Student: The target is ClpS, the ATP-dependent Clp protease adaptor from Rhizobium: MAENDVVLAPRVKTTPKVEKPKLYKVLLFNDDYTPREFVVMVLKYVFRADGSSAEKIMLTAHMKGSSVVAVYTKDIAETKVKEAMDLAKEAGFPLMFTAEPEE

The starting design is an 80-residue minibinder: IEIDFKDSEEAKEFLEKLFERLSSTVRRFLIRLYESGDYRDFLSFAARFFERLLKRGELSDEEREELKFLIEIFKKELKQ

Backbone model:
Amino acid sequence: MAENDVVLAPRVKTTPKVEKPKLYKVLLFNDDYTPREFVVMVLKYVFRADGSSAEKIMLTAHMKGSSVVAVYTKDIAETKVKEAMDLAKEAGFPLMFTAEPEE
Amino acid sequence: IEIDFKDSEEAKEFLEKLFERLSSTVRRFLIRLYESGDYRDFLSFAARFFERLLKRGELSDEEREELKFLIEIFKKELKQ
């Protein structure tokens, strides 16, 4: 027990905290039912994309099946994905986003 | 936007009731659109969410007809 203080030692508890937070990429997935205008609006107002960036992201998802929307820390990425998907659910669209570790 | 209600106070109360039936996420989103000054985006998304309210069957027949009329007004504005 006493020689295992490395597992319990304070030097381990916070050392990773001086490193930058883990980053998560948000992905948008193409579907055949969500209007392009709705997708662009979610990108603009939830993810803060400007109009040209929102159009490019939407077109990339259409052409390639998915597109990277943005990169955030985990909590921010998950919060924004939940907001976007709640809006889509309330509007009756199957629009899908995910938050995945960047690496 | 012109709404055919008995008076402006009654129209305000009806809109407030509709907004309370929306989820908090939708309300915050619509308020953000309204405050941004993007009037057409506000109308488009408000109309969509109100159409979803019609399908949920939570409204009286009178409220449903009033909401349909409001949605038509919003859509007419969008076509201009």
């Amino acid at each position: 027990m006493a020689e295992n203080d490395v597992v319990l030692a304070p030097r381990v508890k916070t050392t990773p905290k001086v490193e930058k937070p883990k980053l998560y990429k948000v992905l948008l997935f193409n579907d055949d039912y969500t209007p392009r205008e709705f997708v662009v609006m979610v990108l603009k107002y939830v993810f803060r994309a400007d109009g040209s960036s929102a159009e490019k992201i939407m077109l990339t998802a259409h052409m390639k099946g998915s597109s990277v929307v943005a990169v955030y820390t985990k909590d921010i990425a998950e919060t924004k994905v939940k907001e976007a998907m709640d809006l889509a659910k309330e509007a009756g669209f199957p629009l899908m986003f995910t938050a995945e570790p960047e690496e | 936007i012109e709404i055919d209600f008995k008076d402006s106070e009654e129209a305000k109360e009806f809109l407030e009731k509709l907004f309370e039936r929306l989820s908090s996420t939708v309300r915050r989103f619509l308020i953000r659109l309204y405050e941004s000054g993007d009037y057409r985006d506000f109308l488009s998304f408000a109309a969509r969410f109100f159409e979803r309210l019609l399908k949920r069957g939570e409204l009286s027949d009178e409220e449903r007809e009033e909401l349909k009329f409001l949605i038509e007004i919003f859509k007419k504005e969008l076509k201009q």

How does it sit?

Tutor: Mainly through its second and third helices. Binder Phe29 lies against target Tyr45 and Leu87, binder Phe45 against target Phe38 and Met41, and binder Phe49 against target Glu90 and Ala91. Binder Arg32 forms a salt bridge with target Glu83. Every structure and outcome here is a computational prediction, with nothing measured in a lab.

Student: What does L33I/D41G do to the binder?

Tutor: It is predicted to stabilize the complex, and both mutations stay. Ile33 keeps leucine's contact with target Tyr45 and also reaches Met41. Gly41 gives up aspartate's hydrogen bond to that tyrosine and only grazes the methionine. Removing a charge beside this hydrophobic patch may help, though neither mutation is isolated.

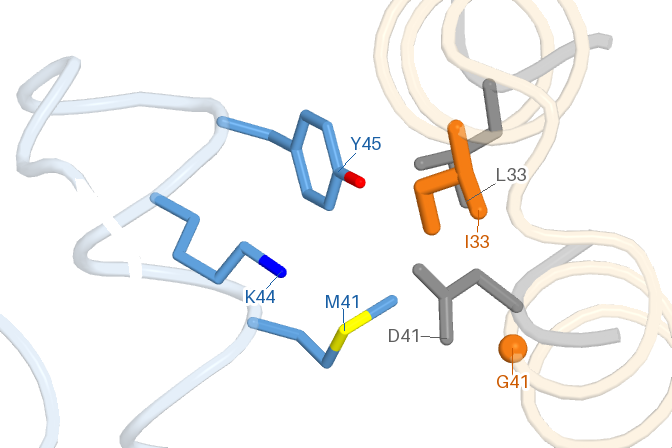
D41G and L33I beside target Met41, Lys44 and Tyr45, with old side chains gray, new ones orange and target residues blue. Dashes in these pictures mark polar contacts in a single prediction; the text counts only contacts that most of the models share.

Student: And I33D/R52I on that design?

Tutor: Predicted binding is greatly reduced, with no reliable pose. Ile33 covered target Met41 and Tyr45, while binder Arg52 hydrogen-bonded to the target's Glu90 backbone. Burying aspartate is probably costly, and isoleucine's side chain cannot make that bond.

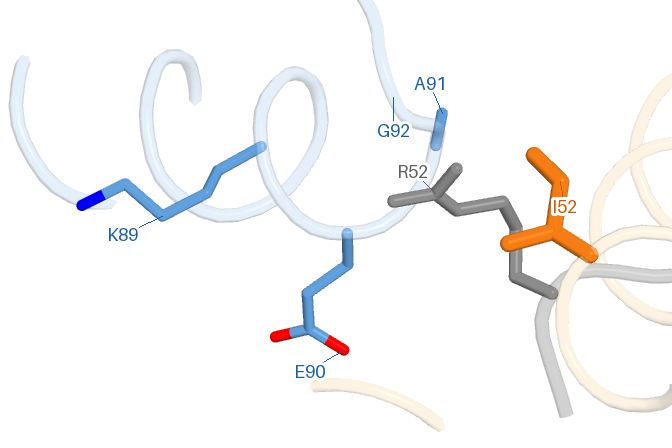
R52I overlaid on the earlier pose, near target Lys89, Glu90, Ala91 and Gly92.

Student: What about F29L/F45N?

Tutor: The calculation strongly disfavors it and cannot place the binder confidently. Together, the two phenylalanines covered target Phe38, Met41, Val42, Tyr45, Val46 and Leu87. A smaller leucine and a polar asparagine probably cover this largely nonpolar surface poorly.

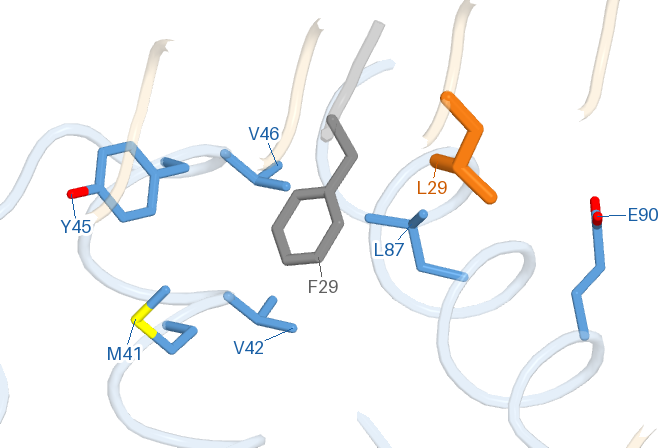
F29L overlaid on the earlier pose, near target Met41, Val42, Tyr45, Val46 and Leu87.

Student: How does S36P/F49M fare?

Tutor: It is predicted to bind worse, in a different pose. Met49 adds target Phe38 and Leu87 to its predecessor's contacts, but Pro36 loses serine's hydrogen bond to target Tyr45. Proline may also distort the binder's second helix.

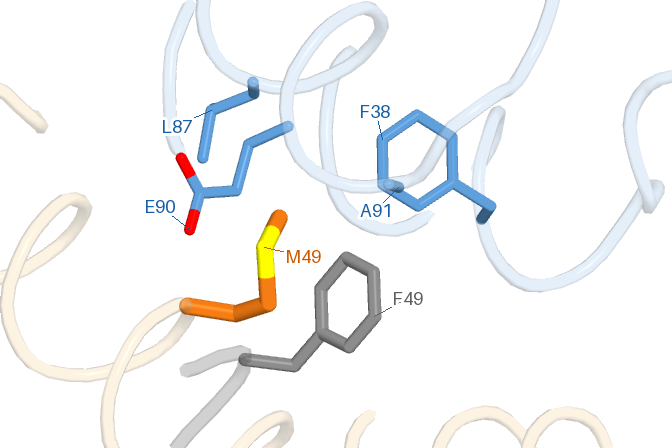
F49M near target Phe38, Leu87, Glu90 and Ala91, with the old binder overlaid on the new pose.

Student: And S36A/R48D?

Tutor: Predicted binding is improved, making this the best design so far. Ala36 loses the hydrogen bond to target Tyr45, and Asp48 drops arginine's contacts with target Ala91 and Phe93. Gains elsewhere may compensate: binder Asp38 forms a salt bridge with target Lys44, and binder Arg52 reaches target Phe93.

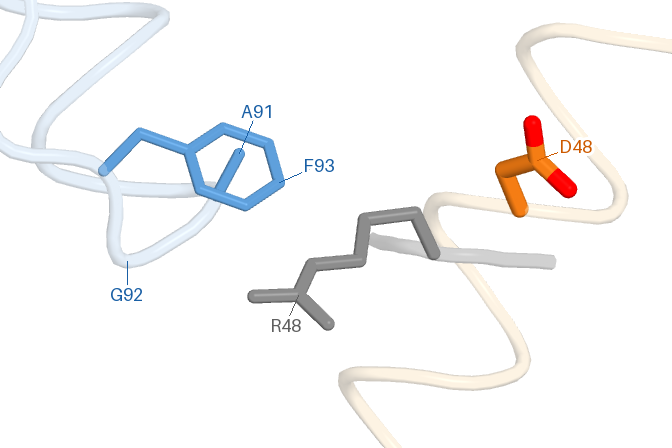
R48D beside target Ala91, Gly92 and Phe93.

Student: What happens with F49L/K68E?

Tutor: This variant is predicted to bind far worse. Leu49 retains phenylalanine's contacts with target Glu90 and Ala91, and binder position 68 has no lasting target contact before or after. The contacts don't explain the drop.

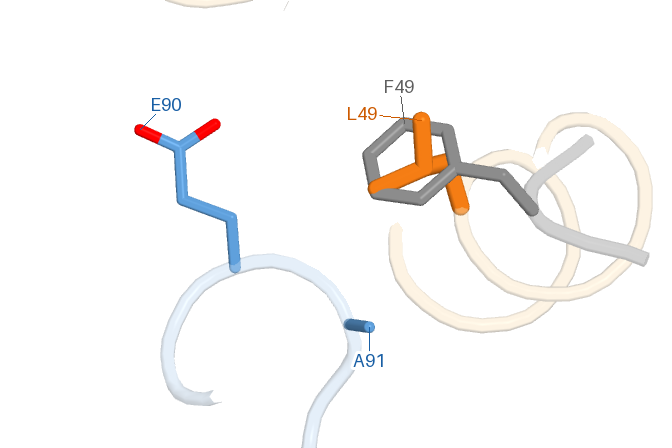
F49L beside target Glu90 and Ala91.

Student: What about V26A/S44A?

Tutor: It is predicted to destabilize the complex greatly. Val26 rested against target Glu90, whereas alanine only brushes it and Leu87. Binder position 44 stays off the interface. Binder Ser23 gains a backbone hydrogen bond to that glutamate, so the mixed changes offer no clear cause.

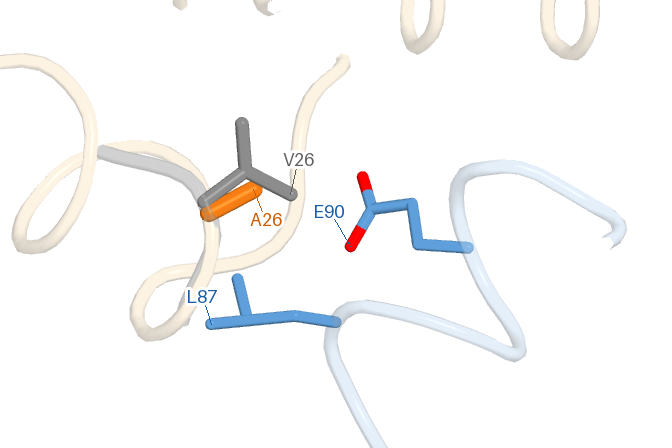
V26A beside target Leu87 and Glu90.

Student: And I33L/F49R?

Tutor: Predicted binding falls sharply, leaving no trustworthy pose. Leucine changes the branching that faced target Met41 and Tyr45, while arginine puts a charge where a ring met target Glu90 and Ala91. That spot may need nonpolar packing despite the nearby acid.

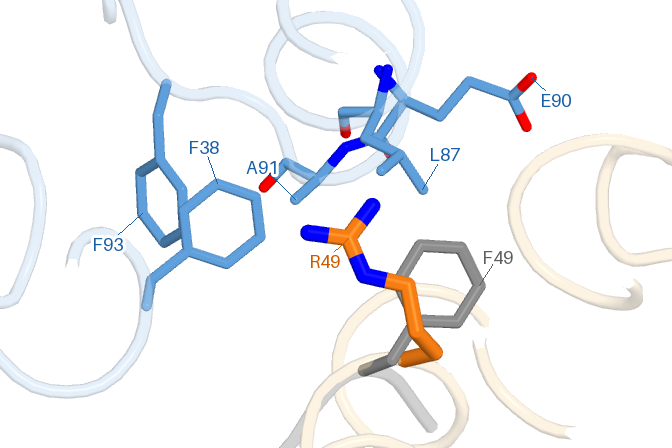
F49R overlaid on the earlier pose, near target Phe38, Leu87, Glu90, Ala91 and Phe93.

Student: How about S23D/F29S?

Tutor: It is heavily disfavored by the calculation, and its placement is uncertain. Ser23 hydrogen-bonded to target Glu90, which aspartate could repel. Ser29 lacks the ring that spanned the hydrophobic patch around target Tyr45 and Leu87. Either could be responsible.

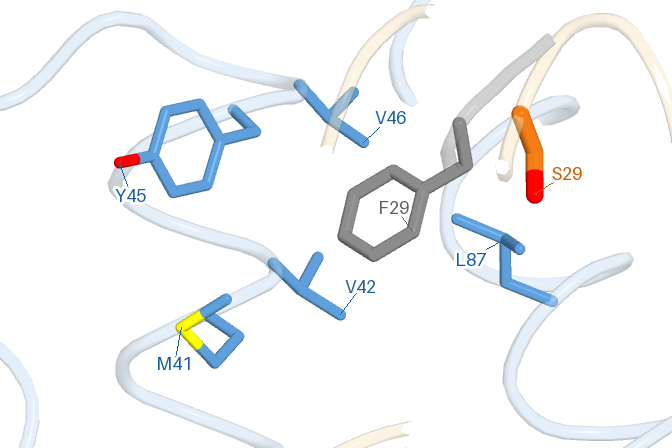
F29S overlaid on the earlier pose, near target Met41, Val42, Tyr45, Val46 and Leu87.

Student: What does V26A/F49L do?

Tutor: It is predicted to bind better, and both mutations are carried forward. Leu49 still meets target Glu90 and Ala91, while Ala26 makes lighter contact than valine. Binder Ser23 gains a backbone hydrogen bond to target Glu90, and binder Asp48 reaches target Phe38 and Phe93, though binder Phe29 leaves target Met41 and Val42.

Both mutations appeared in strongly disfavored variants. Their earlier partners may have done the harm, or these two may work only together. A pair's outcome cannot simply be assigned to each member.

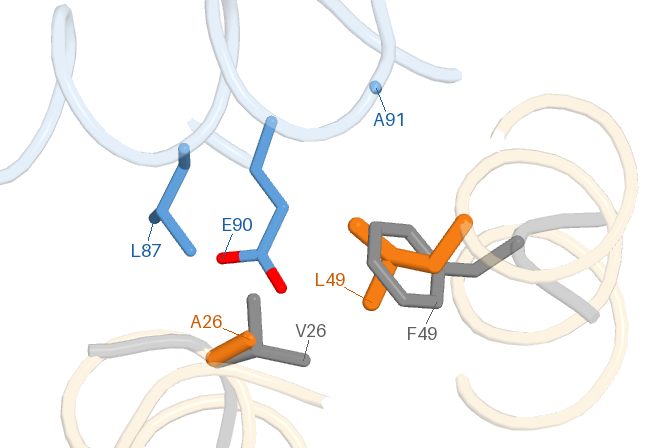
F49L and V26A beside target Leu87, Glu90 and Ala91.

Student: And R32L/L49F?

Tutor: Predicted binding is much reduced, with no dependable pose. Arg32 lay against target Tyr45, hydrogen-bonded to its backbone and paired with target Glu83. Leucine can make neither polar interaction, a plausible cause, though restoring the binder's larger Phe49 may contribute.

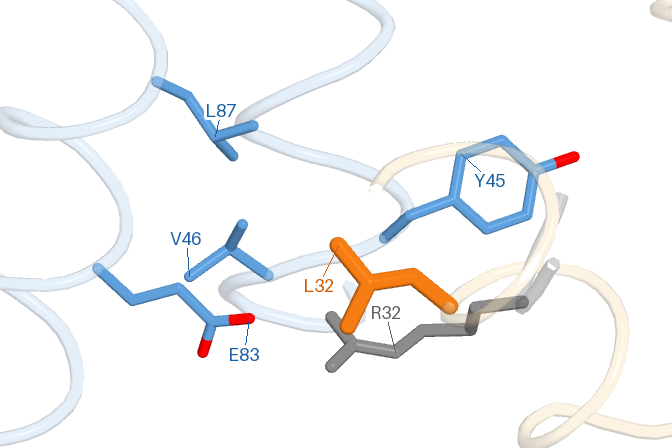
R32L near target Tyr45, Val46, Glu83 and Leu87.

Student: What about F42Y/R52Y?

Tutor: The calculation disfavors it strongly. Tyr42 loses phenylalanine's faint contact with target Met41. Arg52 rested on target Ala91 and Gly92, whereas Tyr52 only skims that region. A rigid ring may fit poorly where the target's helix ends.

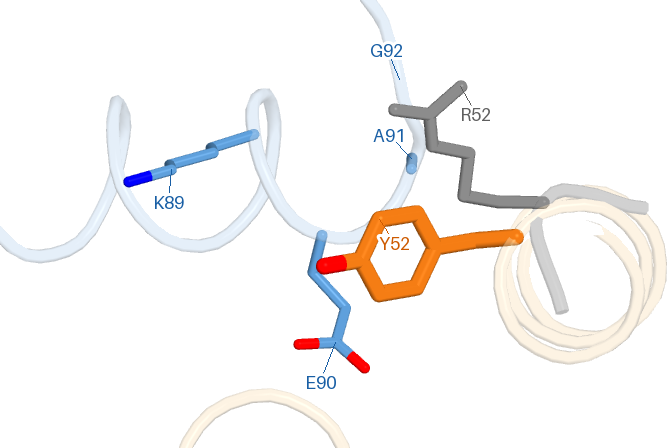
R52Y beside target Lys89, Glu90, Ala91 and Gly92.

Student: How does F45M/R52E fare?

Tutor: It is predicted to destabilize the complex, and the pose changes. Binder Met45 keeps target Met41 but trades Phe38 and Leu87 for Lys44 and Tyr45. Glu52 loses arginine's hold on the target. The missing ring may have set the orientation, and glutamate could be repelled by target Glu90.

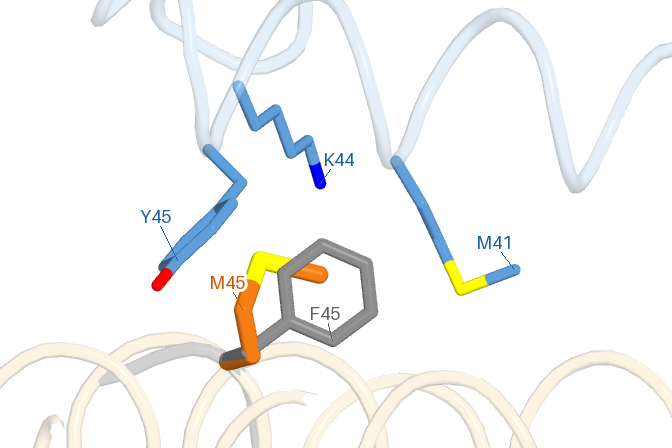
F45M near target Met41, Lys44 and Tyr45, with the old binder overlaid on the new pose.

Student: And I33T/L49N?

Tutor: This variant is predicted to bind much worse, and no convincing arrangement emerges. Ile33 met target Met41 and Tyr45, and Leu49 met target Glu90 and Ala91. Both replacements are more polar, so burying them probably costs more.

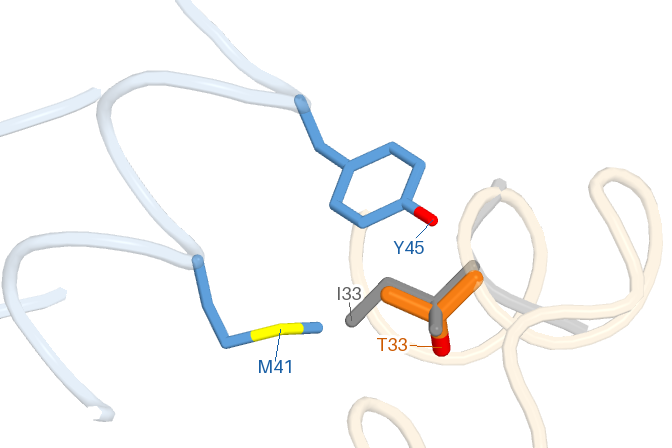
I33T overlaid on the earlier pose, near target Met41 and Tyr45.

Student: What happens with R52N/L67V?

Tutor: It is favored by the calculation and becomes the best design so far. Asn52 keeps arginine's contacts with target Ala91 and Gly92 and adds packing and a hydrogen bond at Glu90, through that residue's backbone. Binder Phe45 also reaches target Val42. A short amide may suit a helix end, where backbone carbonyls are exposed. Binder position 67 stays off the interface, but an indirect effect remains possible.

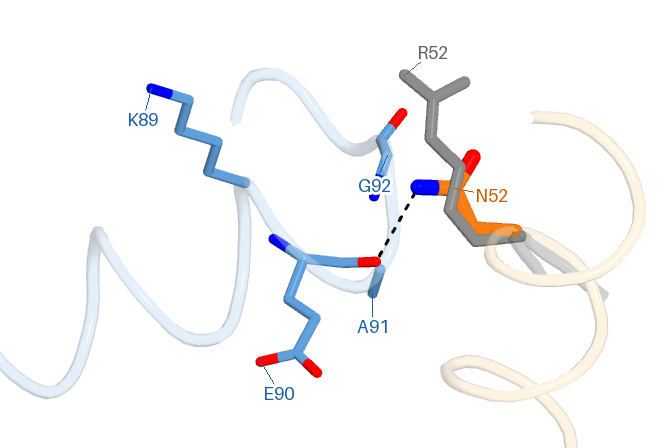
R52N beside target Lys89, Glu90, Ala91 and Gly92.

Student: How about L22H/G41L?

Tutor: Predicted binding is reduced. His22 and Leu41 turn glancing contacts with target Glu90 and Met41, respectively, into fuller ones. However, binder Arg32 loses its bonds to target Glu83 and the Tyr45 backbone, and binder Arg28 takes over the salt bridge. The added bulk at binder position 41 may nudge the interface out of alignment.

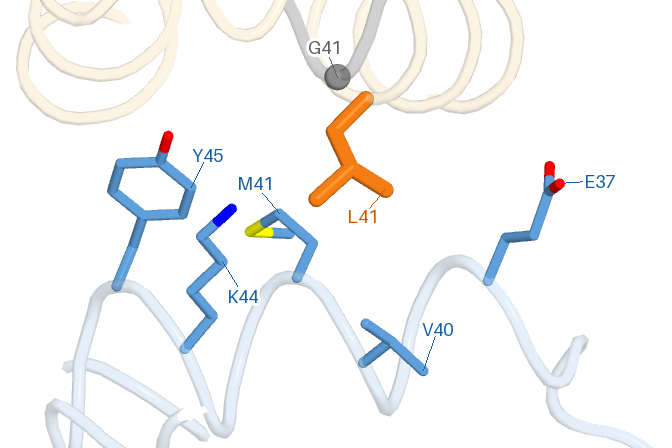
G41L beside target Glu37, Val40, Met41, Lys44 and Tyr45.

Student: And F29Y/I33F?

Tutor: It is predicted to destabilize the complex severely. Both positions keep their packing partners, and Tyr29 adds a hydrogen bond to target Glu83. Binder Arg28 again pairs with that glutamate, while binder Arg32 loses both it and target Tyr45. The larger side chains may displace Arg32.

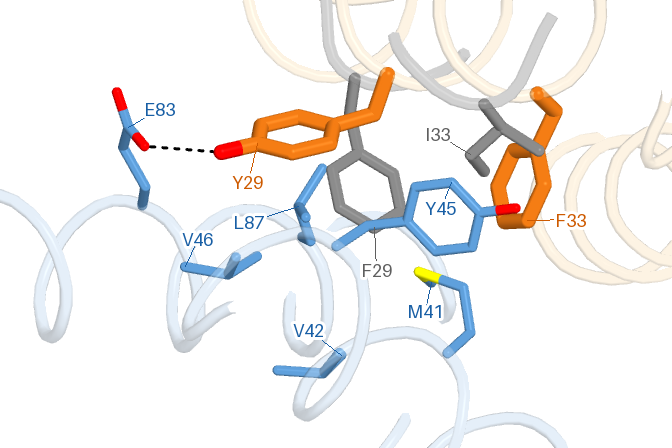
F29Y and I33F beside target Met41, Val42, Tyr45, Val46, Glu83 and Leu87.

Student: Which design is best overall?

Tutor: The one carrying V26A/L33I/S36A/D41G/R48D/F49L/R52N/L67V, which has a confidently modelled interface and is predicted to bind far better than the start: IEIDFKDSEEAKEFLEKLFERLSSTARRFLIRIYEAGDYRGFLSFAADLFENLLKRGELSDEEREEVKFLIEIFKKELKQ

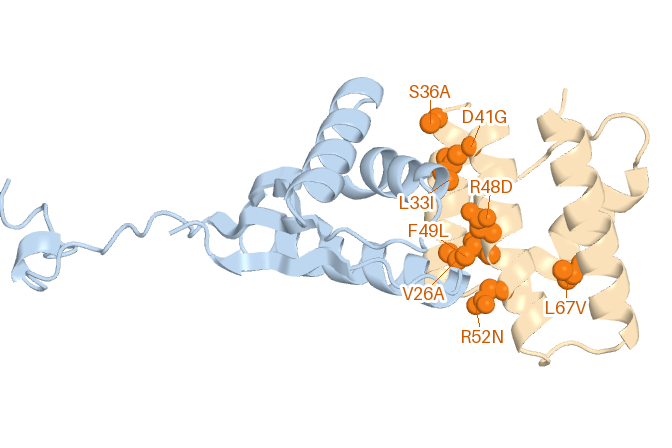
The final complex, with the target pale blue, the binder pale orange and side chains that differ from the start as orange spheres.

Student: So what does this target want from a binder?

Tutor: The predictions favor a hydrophobic center: binder Phe29, Ile33 and Phe45 covering target Phe38, Met41, Val42, Tyr45, Val46 and Leu87. Beside it, they favor binder Leu49, paired with a small Ala26, against target Glu90 and Ala91. Small side chains also appear suitable at binder positions 36 and 41.

Around the rim, they favor well-placed polar groups. Binder Arg32 links target Glu83 to the Tyr45 backbone, and binder Asp38 engages target Lys44 and Tyr45. Binder Ser23 and Asn52 hydrogen-bond to target Glu90, while binder Asp48 rests against target Phe38 and Phe93.

Because the mutations came in pairs, these individual preferences are inferences. The calculation disfavors variants that put polar or charged residues at the hydrophobic positions, introduce proline into the second helix, or add bulk at the expense of binder Arg32's contacts.